The starting design, a helical minibinder of 73 residues, had no well-defined position on its target, the anti-ECF sigma factor ChrR from Reinekea. All structures and effects on binding described here came from computation rather than experiment.

Target sequence, possibly a single domain of the protein: MFKRIAVHDLLDLEKTLKQRRWQELRPRVHVSYFYRENDDGMSAALLHYEADARVAAHEHIGYENIFILHGSQQDANGIYKKGSLLIHSKDTIHDVYSKDGCLALAIWQNPVQFI

Starting binder sequence: NQINEKQMDPKTYPIYRAVVLYSLIIAYYKRKIKKVNKSKLSKKTKRRQRKSLRRKIKEYSRKLLKAQIKLAQ

In silico complex, binder last:
């Protein structure tokens, strides 16, 4: 049964990094889920990229919404810093690099598929 | 001395990576066509899926060519 979830102070980097529970998604990239419906369903999470972190090329199976909370990340289309909202539609592919590190809010309609 | 990937100009770096990325995407879709060919899907479904994948390959082939031209400048 679904219950309301409220998460406070996400713009406070130190608090967020210290108080959330993180699991490794990729080398130097960690994820902290707010919810995760199943292996193929909708999820929302924080993504933390350490400096020089990379995410290999992947396909968006459903919509991916990324809001940059701290730092920046880049792909072939540009560099996106704090306050940016990225919306990746179904069937798009990119890779990601973060030179100086990044904290982002991610909402996935479906998990991505690495190519 | 010829500099490969180590000391790329920031403006050139995104174009070089785009060339690599688009090449990988084309290869990925070609692999998916091979998987469709080997699948147990109906002939109609296979034709539809291959058509969609070939359209993607054509799209990314155009992007790759455009990126290669820009990189050569």

The first trial, A18M/I25M, ranked lower than the starting design. Both substitutions placed long, flexible side chains in the binder's second helix. Neither design could be placed reliably on the target, so contacts offered no explanation. The starting design remained the template, the best design so far and the basis for the next trial.

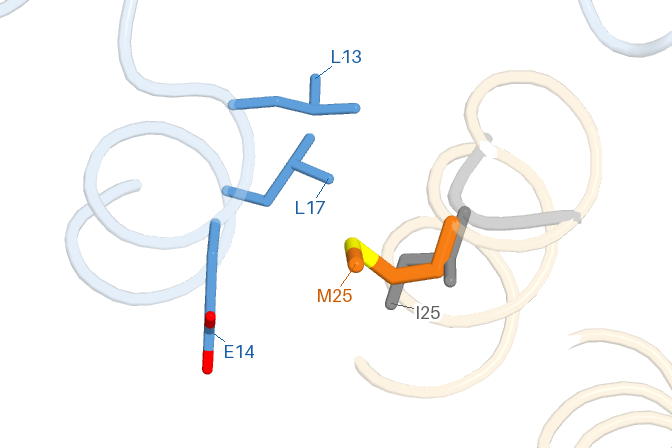
I25M with target Leu13, Glu14 and Leu17, the old binder overlaid on the new pose; in close-ups the old side chain is gray, the new one orange and target residues blue. Dashes in these pictures mark polar contacts in a single prediction; the text counts only contacts that most of the models share.

P10D/V20K, also in the second helix, was predicted to boost binding greatly. The binder now took up a defined position, with its Asp10 forming a salt bridge to Lys99 in a target loop, while its Lys20 made no persistent contact. The charge pair may have helped to locate the helix, although the substitutions were not tested separately. Both entered the template.

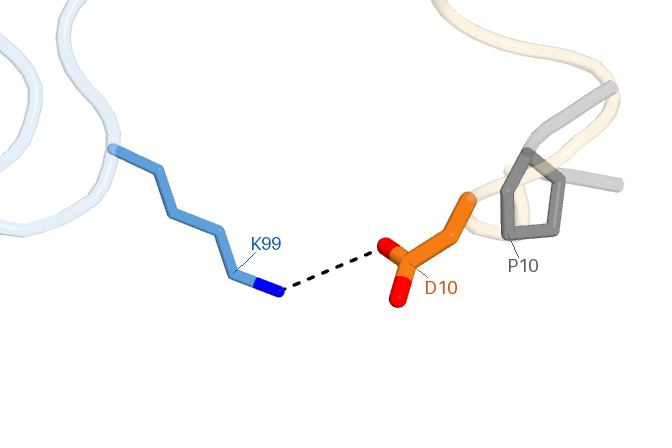
P10D with target Lys99.

L24E left the ranking essentially unchanged and was not retained. Binder Leu24 had only grazed target Ile115, and the glutamate lay just as lightly against Ile115 and Ala57. Elsewhere, binder Tyr22 came to rest on target Ala76, while binder Arg17 approached the similarly charged target Arg54. Position 24 appeared peripheral enough to tolerate a charge.

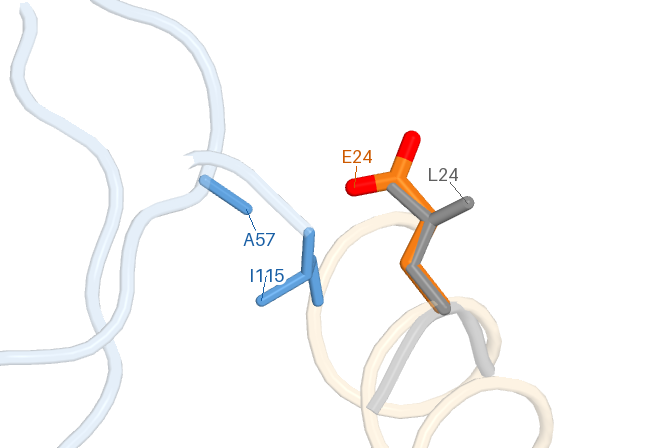
L24E with target Ala57 and Ile115.

Y13L/L41K scored below the template. Binder Tyr13 had hydrogen-bonded to Arg54 and rested against Tyr97, both in target strands, whereas leucine, with neither hydroxyl nor ring, kept no lasting contact. Binder Arg17 again drew near target Arg54. Since position 41, in a binder loop, engaged the target in neither form, loss of the tyrosine was the likelier cause.

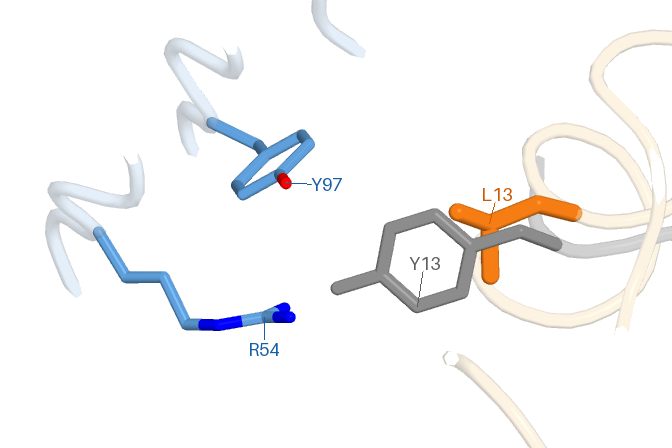
Y13L with target Arg54 and Tyr97.

With Q2H/A18Q, binding was predicted to weaken sharply, and the binder lost its defined position. Its Gln2, in the first helix, had made no regular contact, while its Ala18 had just reached target Ala76. A larger, polar glutamine may have fitted poorly against that loop residue, though this trial could not separate the substitutions.

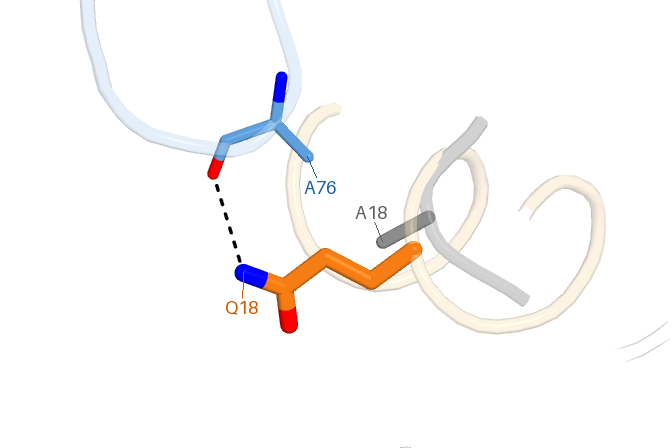
A18Q with target Ala76.

P14R/Y60E ranked higher and became the template. Binder Pro14 had brushed target Gln74, and the longer arginine extended this light contact to Gly78 and Ile79. Position 60, in the binder's third helix, stayed out of the interface. Greater reach, removal of a helical proline or the distant glutamate could each have contributed.

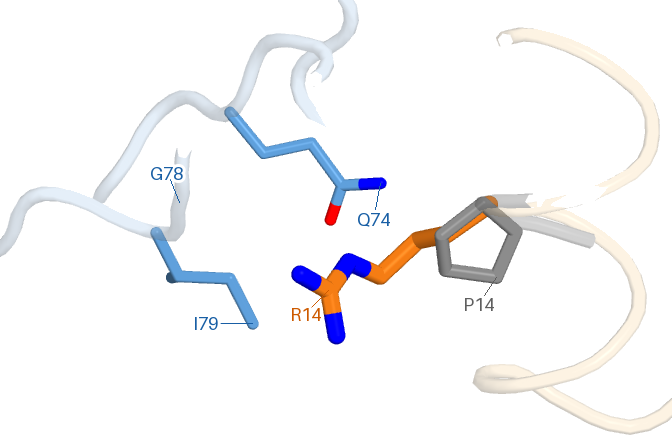
P14R with target Gln74, Gly78 and Ile79.

The next trial, A18G/L21A, scored far below this template and yielded no reliable placement. Binder Leu21 had lain against the target strand at His94 and Asp95, with binder Ala18 close to target Ala76. Shortening both side chains probably removed useful packing, and glycine may also have loosened the helix.

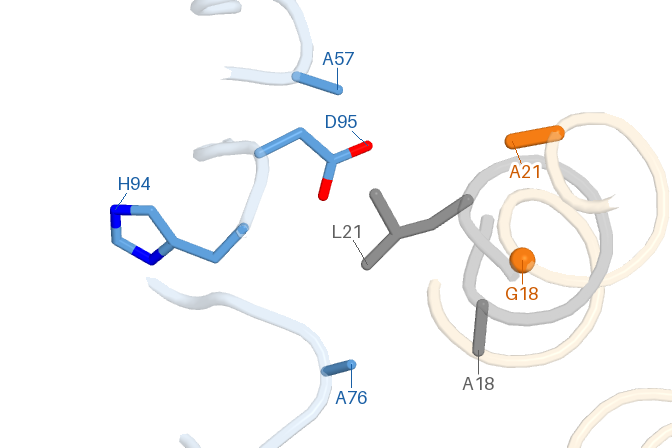
L21A and A18G, overlaid on the earlier design's pose, with target Ala57, Ala76, His94 and Asp95.

R14K was predicted to diminish binding greatly. Lysine kept the charge but none of the arginine's light contacts with target Gln74, Gly78 and Ile79. Binder Glu5 also lost its salt bridge to target Arg54, and binder Tyr13 and Arg17 ceased to pack against target Tyr97. A new salt bridge from binder Lys32 to target Glu59 did not compensate. Position 14 thus seemed to depend on arginine's broad guanidinium group more than on charge alone.

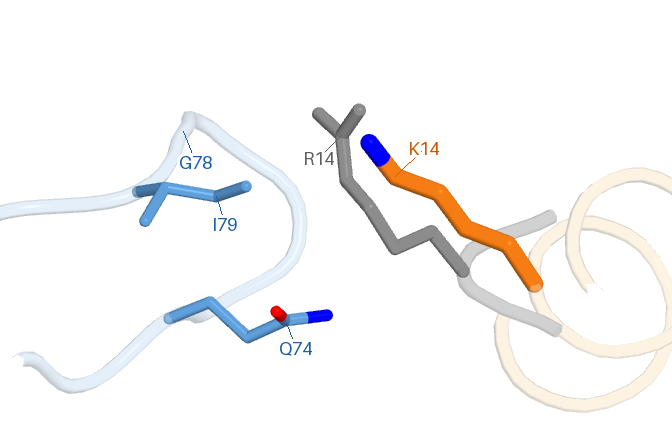
R14K with target Gln74, Gly78 and Ile79.

Y13M ranked lower than the template. Methionine reproduced neither the hydrogen bond to target Arg54 nor the packing against target Tyr97, and the salt bridge from binder Glu5 to Arg54 disappeared too. This single substitution supported the inference that a merely hydrophobic side chain could not stand in for tyrosine.

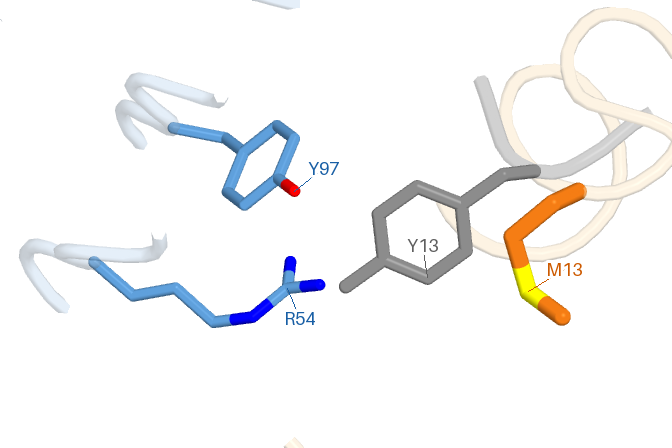
Y13M with target Arg54 and Tyr97.

For A18L/L21V, the prediction was much weaker binding, with no settled position on the target. Leucine added bulk where alanine had faced target Ala76, while valine shortened the side chain that had covered target His94 and Asp95. Crowding, lost reach or valine's poorer fit to a helix could have been responsible.

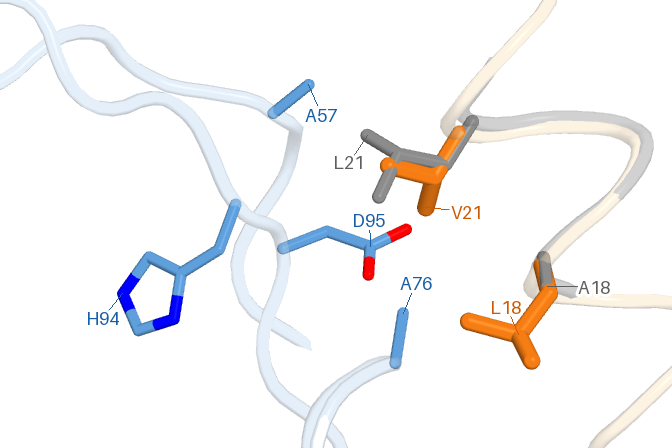
L21V and A18L, overlaid on the earlier design's pose, with target Ala57, Ala76, His94 and Asp95.

Y13V/R17W scored far below the template and left the binder's placement uncertain. Despite lying near the positive target Arg54, binder Arg17 had formed a salt bridge with target Asp95 and leaned on target Tyr97. Tryptophan could not supply that charge pair, nor valine the hydrogen bond of binder Tyr13, so both substitutions plausibly contributed.

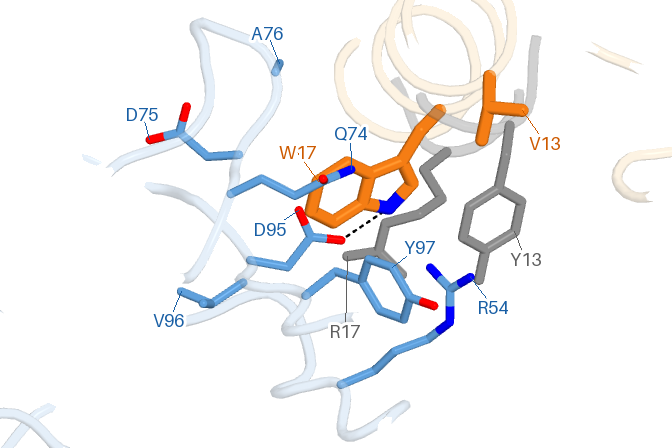
R17W and Y13V with target Arg54, Gln74, Asp75, Ala76, Asp95, Val96 and Tyr97.

K11E was predicted to strengthen binding and was carried forward. Neither lysine nor glutamate held a contact with the target, but binder Arg14 now packed against target Asp75 and Ala76. The effect was presumably indirect: a glutamate one helical turn from the arginine could have steadied it where a lysine would have repelled it.

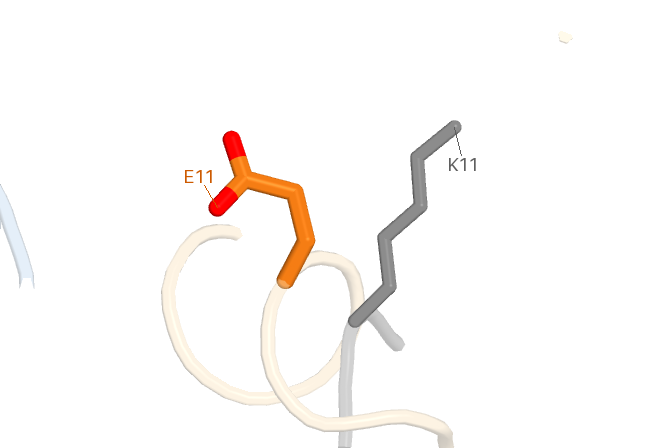
K11E, with no target residue near enough to draw.

D10K/R14N ranked far lower than the updated template. Reversing the charge at binder position 10 exchanged the salt bridge to target Lys99 for packing against target Ile79. Binder Arg14 had lain across target Asp75, Ala76 and Gly78 and hydrogen-bonded to the Ala76 backbone; asparagine instead bonded to target Gln74 and the Asp75 backbone. Binder Tyr22 also lost its packing against Ala76. The new contacts apparently could not replace the charge pair and the arginine's broad coverage.

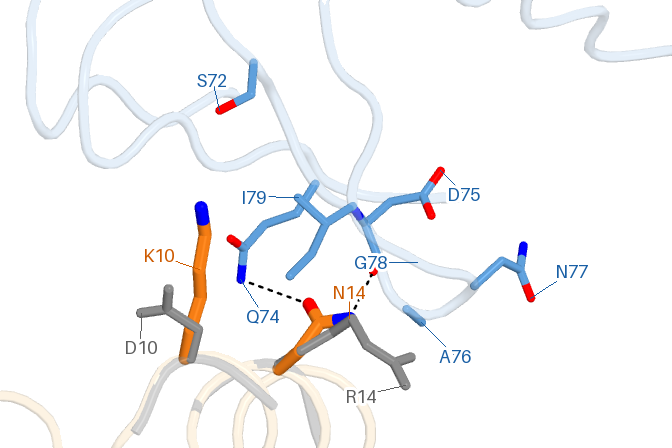
R14N and D10K with target Ser72 and Gln74 through Ile79.

I25F/R31F, further along the second helix, was predicted to diminish binding severely. Binder Ile25 had sat against target Ile93, and binder Arg31 had skimmed target Ile115. The variant adopted a different pose, with its Phe25 on target Leu13, Glu14, Leu17 and Lys18 and its Phe31 disengaged. An aromatic ring may have been too bulky for the original isoleucine pairing, although its effect was not isolated.

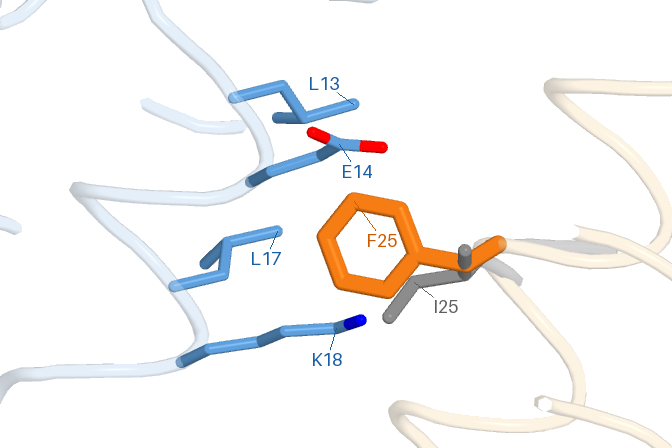
I25F with target Leu13, Glu14, Leu17 and Lys18, the old binder overlaid on the new pose.

R17K/R31K scored far below the template. Binder Lys17 remained near the positive target Arg54 but lacked the arginine's salt bridge to target Asp95 and its packing against Tyr97. Binder Lys31 lost the faint contact with target Ile115, while binder Lys56 gained a salt bridge to target Asp91. Most plausibly, position 17 had kept its repulsion and lost the interactions that offset it.

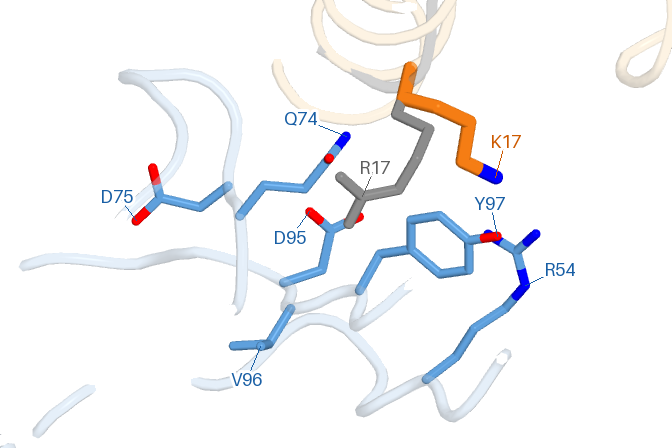
R17K with target Arg54, Gln74, Asp75, Asp95, Val96 and Tyr97.

Y13M/L24K was predicted to weaken binding. Methionine again gave up the contacts with target Arg54 and Tyr97, and binder Arg17 lost its salt bridge to target Asp95. Binder Lys24 lay against target Ile115, as the leucine did in this template. Given the earlier result for Y13M alone, the missing tyrosine could have accounted for the decline.

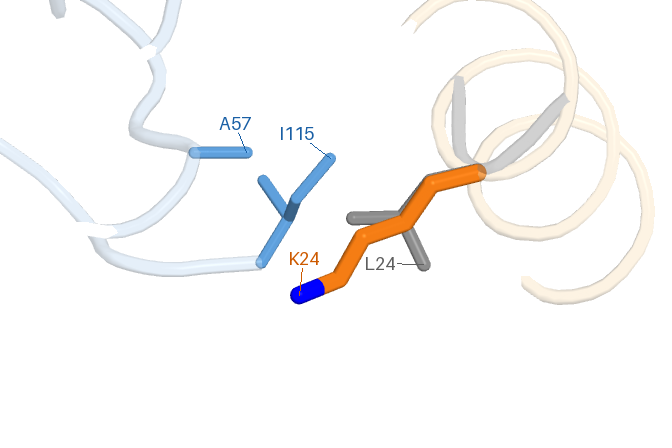
L24K with target Ala57 and Ile115.

S23P ranked higher and was added to the template. Neither serine nor proline engaged the target, and binder Leu21 lost its packing against target His94, so the contacts did not explain the gain. Proline usually disturbs a helix, and any helpful reshaping of the second helix remained conjecture.

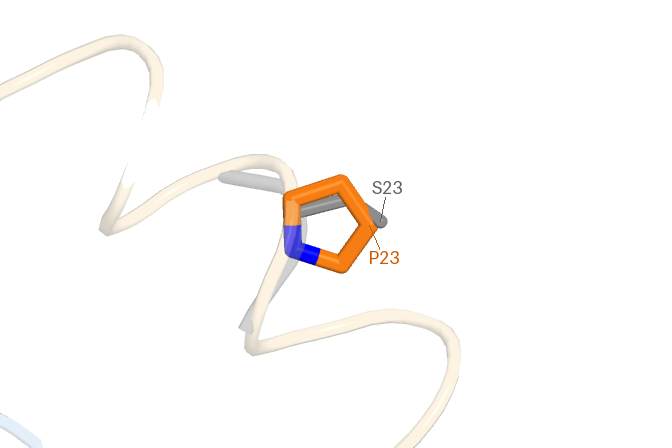
S23P, with no target residue near enough to draw.

A18I scored far below that template. Binder Ala18 had by now fitted closely against target Ala76, whereas isoleucine made only glancing contact, and binder Arg14 lost its packing against target Gln74 and Asp75. The branched side chain probably held the helix away from the target, consistent with the decline in every paired trial that had enlarged position 18.

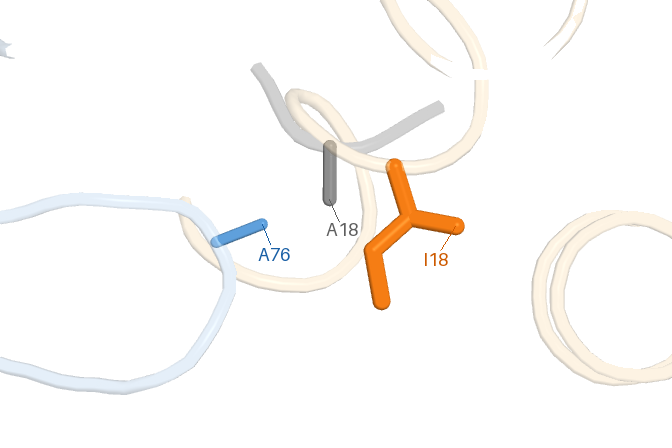
A18I with target Ala76.

The best design overall carried P10D/K11E/P14R/V20K/S23P/Y60E. It ranked far higher than the starting design and had a confidently predicted interface along its second helix.

Final binder sequence: NQINEKQMDDETYRIYRAVKLYPLIIAYYKRKIKKVNKSKLSKKTKRRQRKSLRRKIKEESRKLLKAQIKLAQ

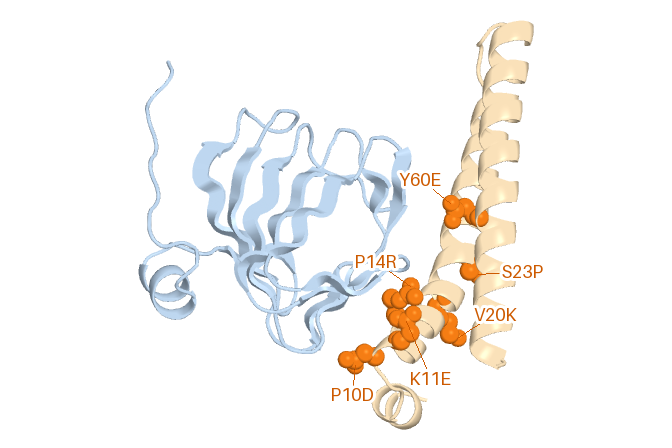
The whole final complex, with the target pale blue, the binder pale orange and side chains that differ from the start as orange spheres.

Taken together, the predictions favored a helix that met the target's strands and loops with polar contacts at one end and largely hydrophobic packing at the other. At the polar end, binder Asp10 paired with target Lys99, and binder Tyr13 offered a hydrogen bond to target Arg54 and a ring to Tyr97. Binder Arg14 covered target Gln74, Asp75, Ala76 and Gly78, apparently aided by the binder's own Glu11, while binder Arg17 engaged target Gln74, Asp95 and Tyr97. Further along, the favored arrangement set the binder's small Ala18 and aromatic Tyr22 against target Ala76, and its aliphatic Leu21 and Ile25 against target Asp95 and Ile93, respectively. Binder Tyr28 and Tyr29 also met Ile93, with Tyr28 reaching target Ile115 and hydrogen-bonding to target Glu59, although these tyrosines and Tyr22 were never varied.

The predictions disfavored bulk at binder position 18, nonaromatic replacements for Tyr13 and even lysine in place of Arg14. On the less direct evidence of paired substitutions, they also argued against a positive charge at position 10, replacement of Arg17, glycine at 18, a shorter side chain at 21 and phenylalanine at 25.